Designing a nanobody against a Paenibacillus flagellar protein

The target was a flagellar protein from Paenibacillus, possibly a single domain of it: MALIHCLNCGRLMLEKPGYLCNDCLKRQQEDIKNIKAYLARNPRATLIEVQRETGVSLQTIRAMFSDPGLKK

The starting nanobody, numbered sequentially like the target, was: QVQLQESGGGLVQPGGSLRLSCAASGRTFSNNAMSWFRQAPGKEREFVAVATWITGEAFYADSVQGRFTVSRDDAKNTVYLQMNSLKPEDTAVYYCAITIYSLYGPSRIYWGQGTQVTVSS

Co-folded model of the target and the binder:
Amino acid sequence: MALIHCLNCGRLMLEKPGYLCNDCLKRQQEDIKNIKAYLARNPRATLIEVQRETGVSLQTIRAMFSDPGLKK
Amino acid sequence: QVQLQESGGGLVQPGGSLRLSCAASGRTFSNNAMSWFRQAPGKEREFVAVATWITGEAFYADSVQGRFTVSRDDAKNTVYLQMNSLKPEDTAVYYCAITIYSLYGPSRIYWGQGTQVTVSS
Repeated sequence: MALIHCLNCGRLMLEKPGYLCNDCLKRQQEDIKNIKAYLARNPRATLIEVQRETGVSLQTIRAMFSDPGLKK
Repeated sequence: QVQLQESGGGLVQPGGSLRLSCAASGRTFSNNAMSWFRQAPGKEREFVAVATWITGEAFYADSVQGRFTVSRDDAKNTVYLQMNSLKPEDTAVYYCAITIYSLYGPSRIYWGQGTQVTVSS
């Protein structure tokens, strides 16, 4: 469709739903996988513990848990 | 429960300037990608500018490069669009958007209601 810049990294890309390039989507999927795996083993983990153990930035972790779609 | 409110639109002559603001309320979304899109009558919505997620680095559509500047104030959960050297072709409803990572699928995007910018003699 139209060319836009990836909302995460700014790479030029063809516009698509989600507005992220393929590399950023892959990184997001890996981050989600690692966070979910850690939380499954450590259900009471703090955000700082999740950051330490997954290597995902605290900024990204906070954003993921602030998603309104996570609530009913 | 995320609410985005754009402001700062209006009528301006060609060559003029406007500064748009977009404030998020209901929740704090610091550290999210904040972006601007626009839609002219009879056209599809198009990308204008983004302050990207991780670094906040700014990127622009070719049509506005060098004339528009996006910035963000994370403490106020607000993104700005400074529009200089406005042209009639910039006439549109301008929307701000915030992109949020999702644990349950593709990133979610939340849109404001829009503010009208009209560039006319």

Every structure and binding effect described here was predicted by computation, not measured.

The first candidate combined W53R and I54L in CDR2 with S102T in CDR3, and predicted binding rose. Binder W53 had rested against target N8, T60 and A63; arginine added hydrogen bonds to N8 and T60, plausibly suiting this polar patch. L54 formed a backbone hydrogen bond with target N8, while T102 gave up serine's bond to target D67. No change could be credited alone, and all three entered the running best.

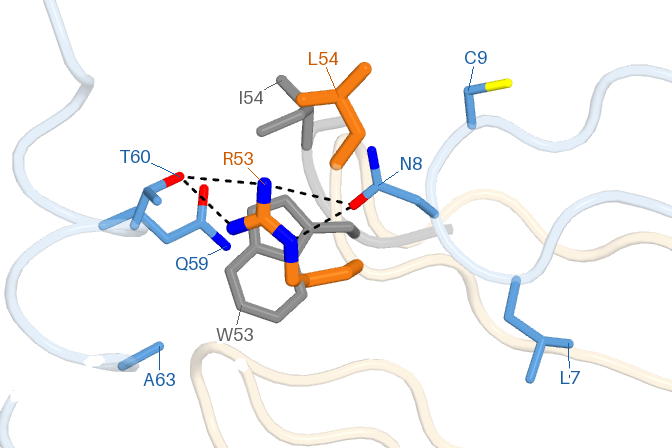
W53R and I54L beside target L7, N8, C9, Q59 and T60, with old side chains gray, new ones orange and target residues blue. Throughout, dashed lines are the polar contacts of just the one model drawn; the discussion ignores those that don't recur across predictions.

With Y101H in CDR3, the next candidate was predicted to underperform the running best. The tyrosine had lain against target helix residues Q28 and M64. Histidine, smaller and more polar, may have covered them poorly, but the complex could not be placed reliably enough to tell.

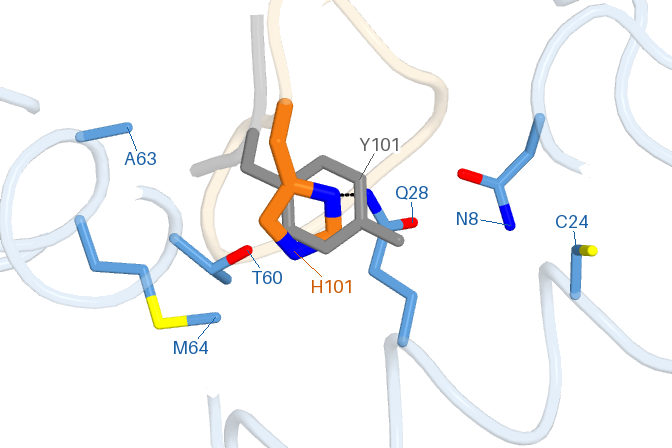
Y101H near target Q28, T60 and M64.

Y101R was likely a setback. It exchanged the ring against target Q28 and M64 for a flexible, charged chain, and the binding arrangement was again uncertain. Both replacements suggested a preference for a large, neutral ring, so tyrosine stayed.

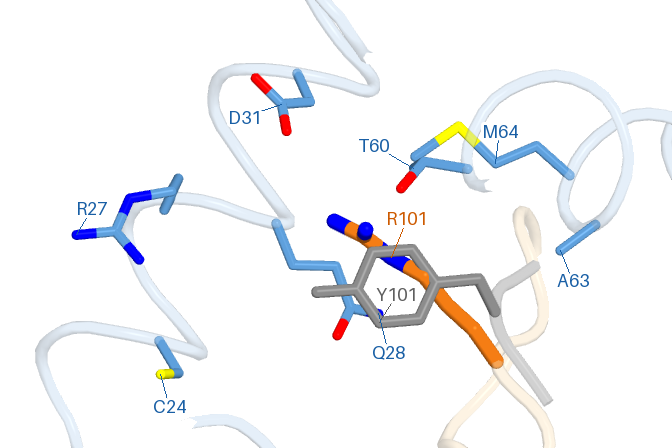
Y101R near target C24, Q28 and M64.

Given R27K and S35Q in CDR1 and T102N in CDR3, predicted binding dropped. Binder R27 had hydrogen-bonded to the backbone of target S66, while S35 only grazed target L7 and T102 lightly met D67 and its surroundings. Without a dependable model of the complex, the cause remained open, and none of the changes was kept.

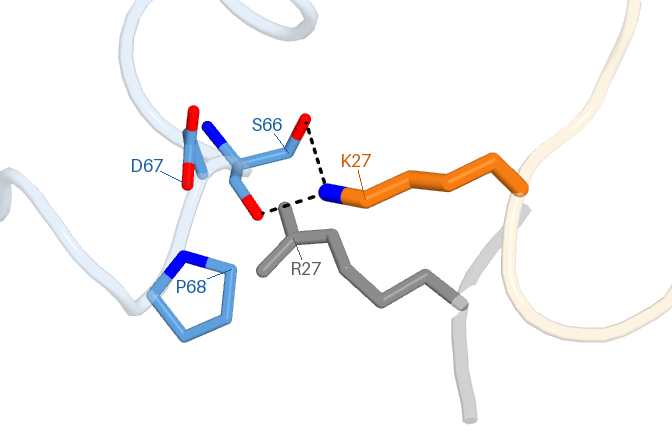
R27K beside target S66, D67 and P68.

The candidate carrying S107N in CDR3 was predicted to match the running best. Asparagine preserved serine's hydrogen bond to target Q28, as another small polar residue might, although binder Y104 lost its bond to the backbone of target G69. Serine was retained.

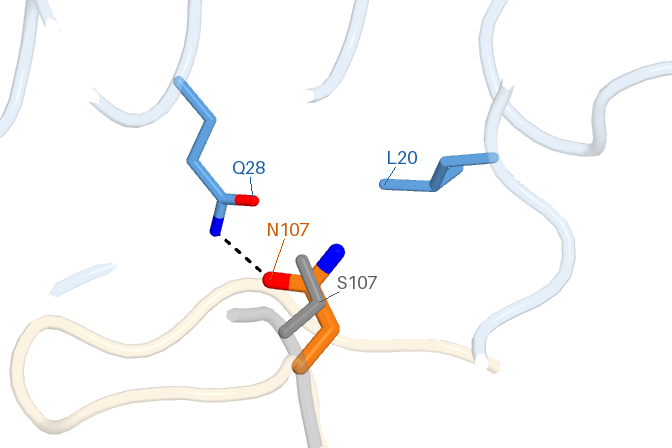
S107N near target L20 and Q28.

L103G, also in CDR3, was likely a step backward. The leucine had nestled against target M64, F65 and L70, a hydrophobic cluster. Glycine has no side chain to bury and can loosen a loop. Either effect could have mattered, but no trustworthy arrangement emerged, and leucine stayed.

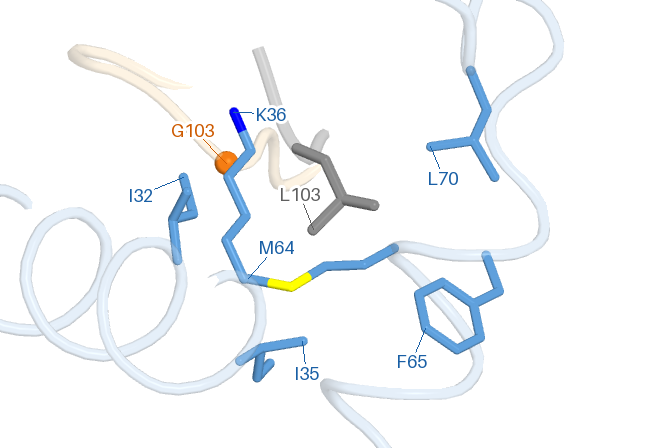
L103G, laid onto the earlier design's pose, among target K36, M64, F65 and L70.

With S107E, predicted binding stayed level. Glutamate gave up the hydrogen bond to target Q28 and leaned on target L20 instead. Since serine, asparagine and glutamate fared alike, this position seemed tolerant and its bond dispensable. The running best was unchanged.

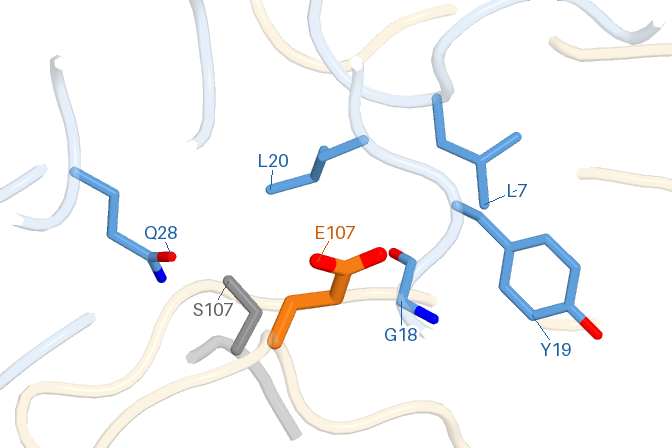
S107E near target L20 and Q28.

R27Q was computed to stand about even with the running best. Glutamine only brushed target S66, losing arginine's hydrogen bond to its backbone, while binder Y104 shifted from target G69 toward K36. Arginine stayed, although its bond apparently contributed little in this design.

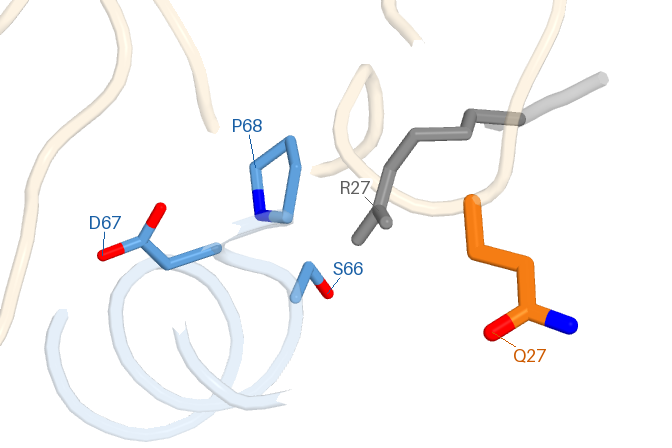
R27Q beside target S66, D67 and P68.

T99L in CDR3 was likely an improvement. Threonine had scarcely reached target L7, whereas leucine settled against both L7 and L20. The longer nonpolar chain probably filled space between these target loop residues and shielded them from water. Binder L103 and Y104 also gained contact with target K36, though L103 left M64 and L70. The change joined the running best.

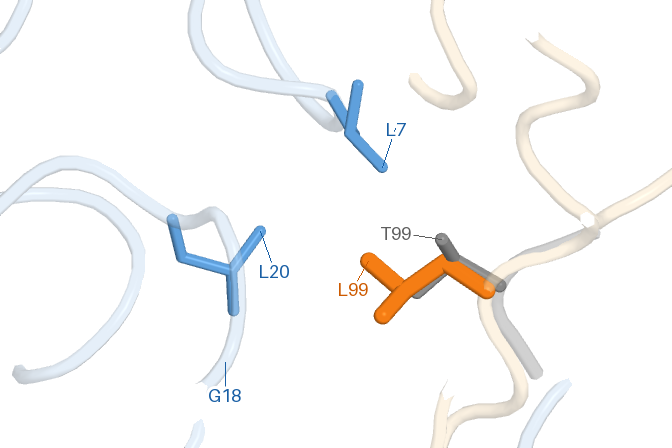
T99L beside target L7 and L20.

Given N31D and N32D in CDR1, predicted binding rose. Binder D31 kept asparagine's contacts with target Q59 and A63 and added a salt bridge to R62 on the same helix. Binder position 32 only skimmed target A63, before and after. Charge pairing was the natural explanation, but the changes were not separated, and both were carried forward.

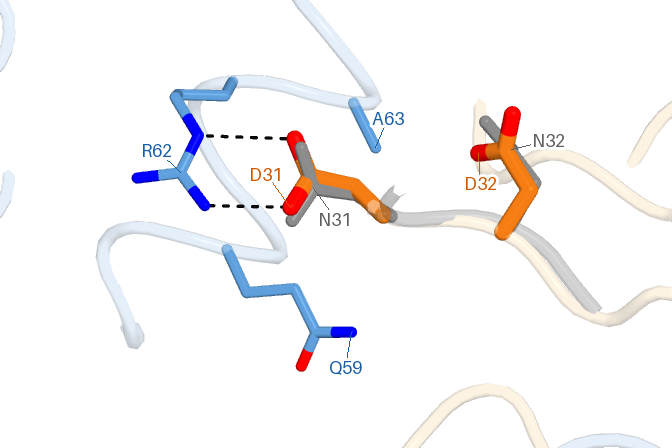
N31D and N32D beside target Q59, R62 and A63.

The candidate with P106G in CDR3 was predicted to outperform the running best. Proline had made no lasting contact, while glycine's backbone hydrogen-bonded to target Q28, and binder S107 released that residue. Proline lacks a backbone NH and restricts the chain, so removing it may have let the loop meet this helix more comfortably. Glycine was adopted.

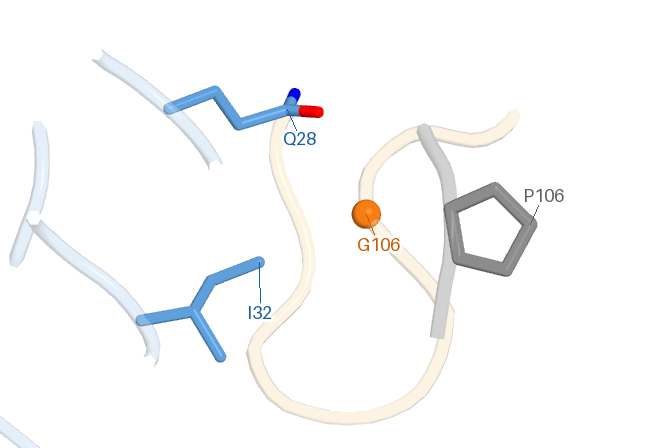
P106G near target Q28 and I32.

D32G was likely a setback. Aspartate itself had hardly met target A63, yet with glycine, binder R27 lost its hydrogen bonds to the backbone of target A63 and S66, and binder D31 lost its backbone bond to target Q59. A side chain here may have helped hold CDR1 in shape, and aspartate was kept.

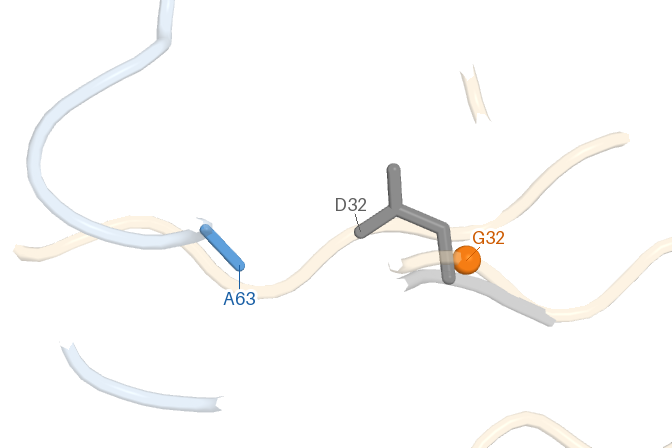
D32G near target A63.

With D31G and T102S together, predicted binding fell. Binder G31 lost the salt bridge to target R62 and kept only a faint contact with Q59, while S102 regained a hydrogen bond to target D67. The missing charge pair was a plausible cause, though it was not isolated. Neither change was kept.

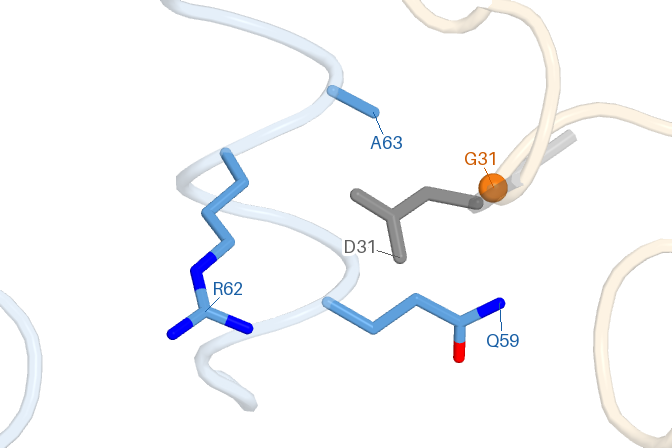
D31G beside target Q59, R62 and A63.

The CDR2 pair T52F and R53S was predicted to fall far short of the running best. Phenylalanine spread across target L7 through G10, where threonine had covered only N8 and C9. Serine, however, held none of arginine's hydrogen bonds to target L7, N8, Q59 and T60. Crowding by the ring, loss of that network, or both could have been responsible, and the pair was dropped.

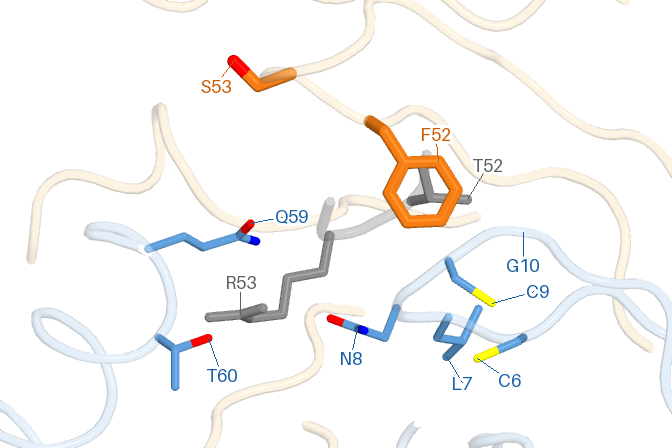
T52F and R53S beside target L7, N8, C9, G10, Q59 and T60.

R53H alone was likely a large setback. Histidine retained backbone hydrogen bonds with target L7 and Q59 but lost the bonds to N8 and T60, and binder G106 let go of target Q28. Neither tryptophan, serine nor histidine had reproduced arginine's network, suggesting that its reach and multiple hydrogen-bond donors mattered. Arginine stayed.

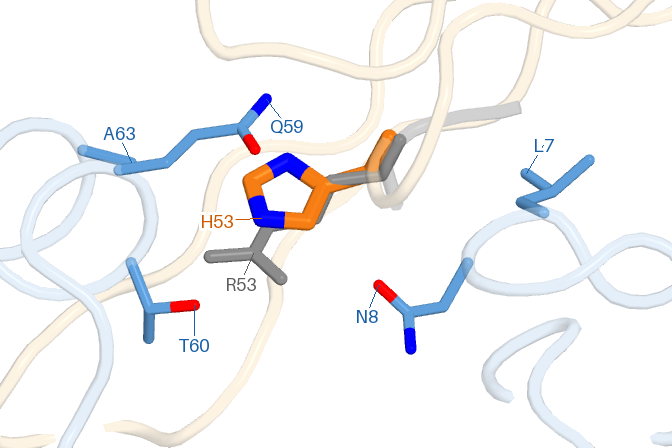
R53H among target L7, N8, Q59 and T60.

Given D31G, L54I and T102S, predicted binding dropped sharply, and the set was discarded. Again the salt bridge to target R62 vanished and binder S102 bonded to target D67. Binder I54 kept the backbone bond with target N8 and also touched C9. The deficit exceeded that of D31G and T102S alone, which pointed to leucine as the better residue at 54, although the contacts did not explain why.

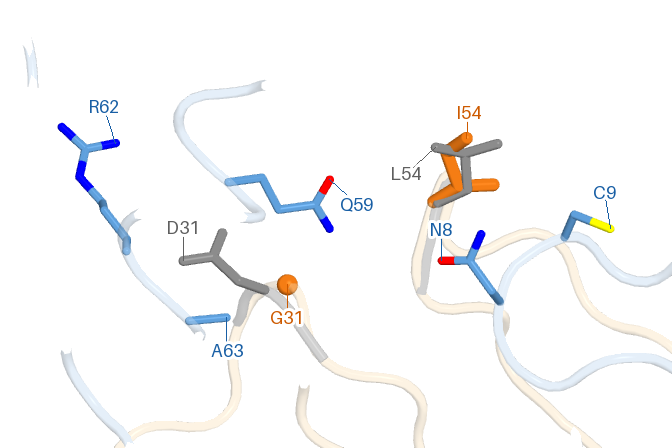
L54I and D31G near target N8, C9, Q59 and R62.

The set R27G, I100W and R108N was predicted to trail the running best by a wide margin. In CDR3, tryptophan reached target A63 and S66 through P68, where isoleucine had only grazed D67. However, binder G27 lost arginine's bonds to the target backbone, and N108 lost the salt bridge to target D67. The added contact apparently did not compensate, but no single change could be blamed, and none was kept.

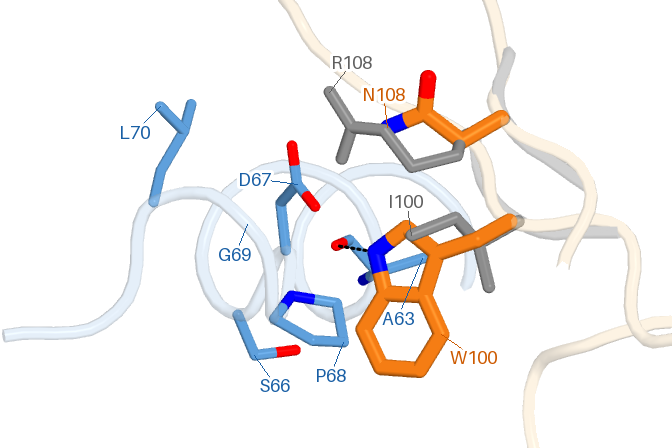
I100W and R108N near target A63, S66, D67 and P68.

T102D was likely a major setback. Threonine had rested on target D67, whereas aspartate left it and only brushed target I32 and M64. Binder R108 also lost its salt bridge to D67. Repulsion between the two aspartates probably disturbed this part of the interface, so threonine stayed.

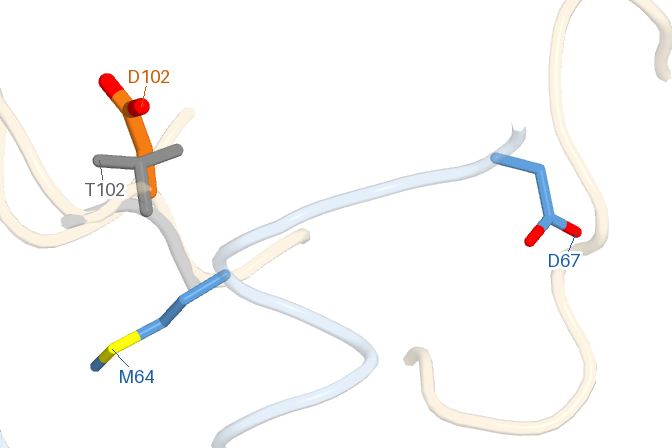
T102D near target M64 and D67.

The overall best design carried N31D, N32D, W53R, I54L, T99L, S102T and P106G. It was predicted to bind far better than the starting nanobody, with a confidently modelled interface, and its sequence was: QVQLQESGGGLVQPGGSLRLSCAASGRTFSDDAMSWFRQAPGKEREFVAVATRLTGEAFYADSVQGRFTVSRDDAKNTVYLQMNSLKPEDTAVYYCAILIYTLYGGSRIYWGQGTQVTVSS

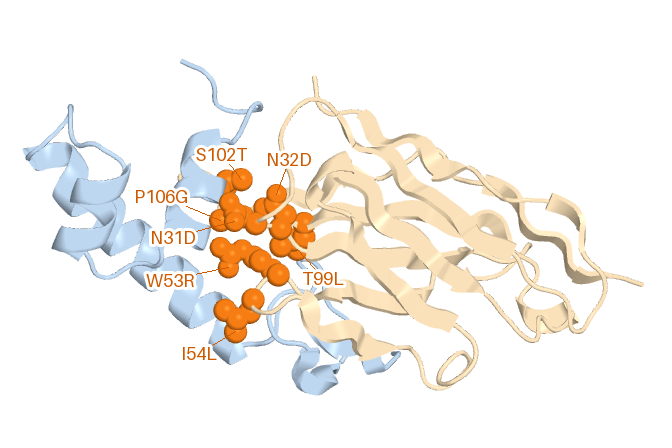
The final complex, with the target pale blue, the binder pale orange and side chains that differ from the start as orange spheres.

Taken together, the predictions favored a binder that matched both the target's nonpolar patches and its charges. In CDR3, they favored leucine at 99 against target L7 and L20, tyrosine at 101 against Q28 and M64, and leucine at 103 among the helical residues I32, I35 and M64. Glycine at binder 106 brought the backbone within bonding distance of target Q28. In CDR2, arginine at 53 linked target N8 to Q59 and T60, with leucine apparently preferred at 54. The modelled charge pairs, binder D31 with target R62 and binder R108 with target D67, looked worth preserving, though neither was tested alone. Framework contacts, including binder F37 and W111 on target Y19, persisted but were never varied.

The predictions disfavored an acid at binder 102 beside target D67, histidine at 53, histidine or arginine at 101, and glycine at 32 or 103. Binder 107 tolerated other polar residues, and 27 tolerated glutamine. Added bulk at 52 or 100 did not rescue candidates that also gave up hydrogen bonds or a salt bridge.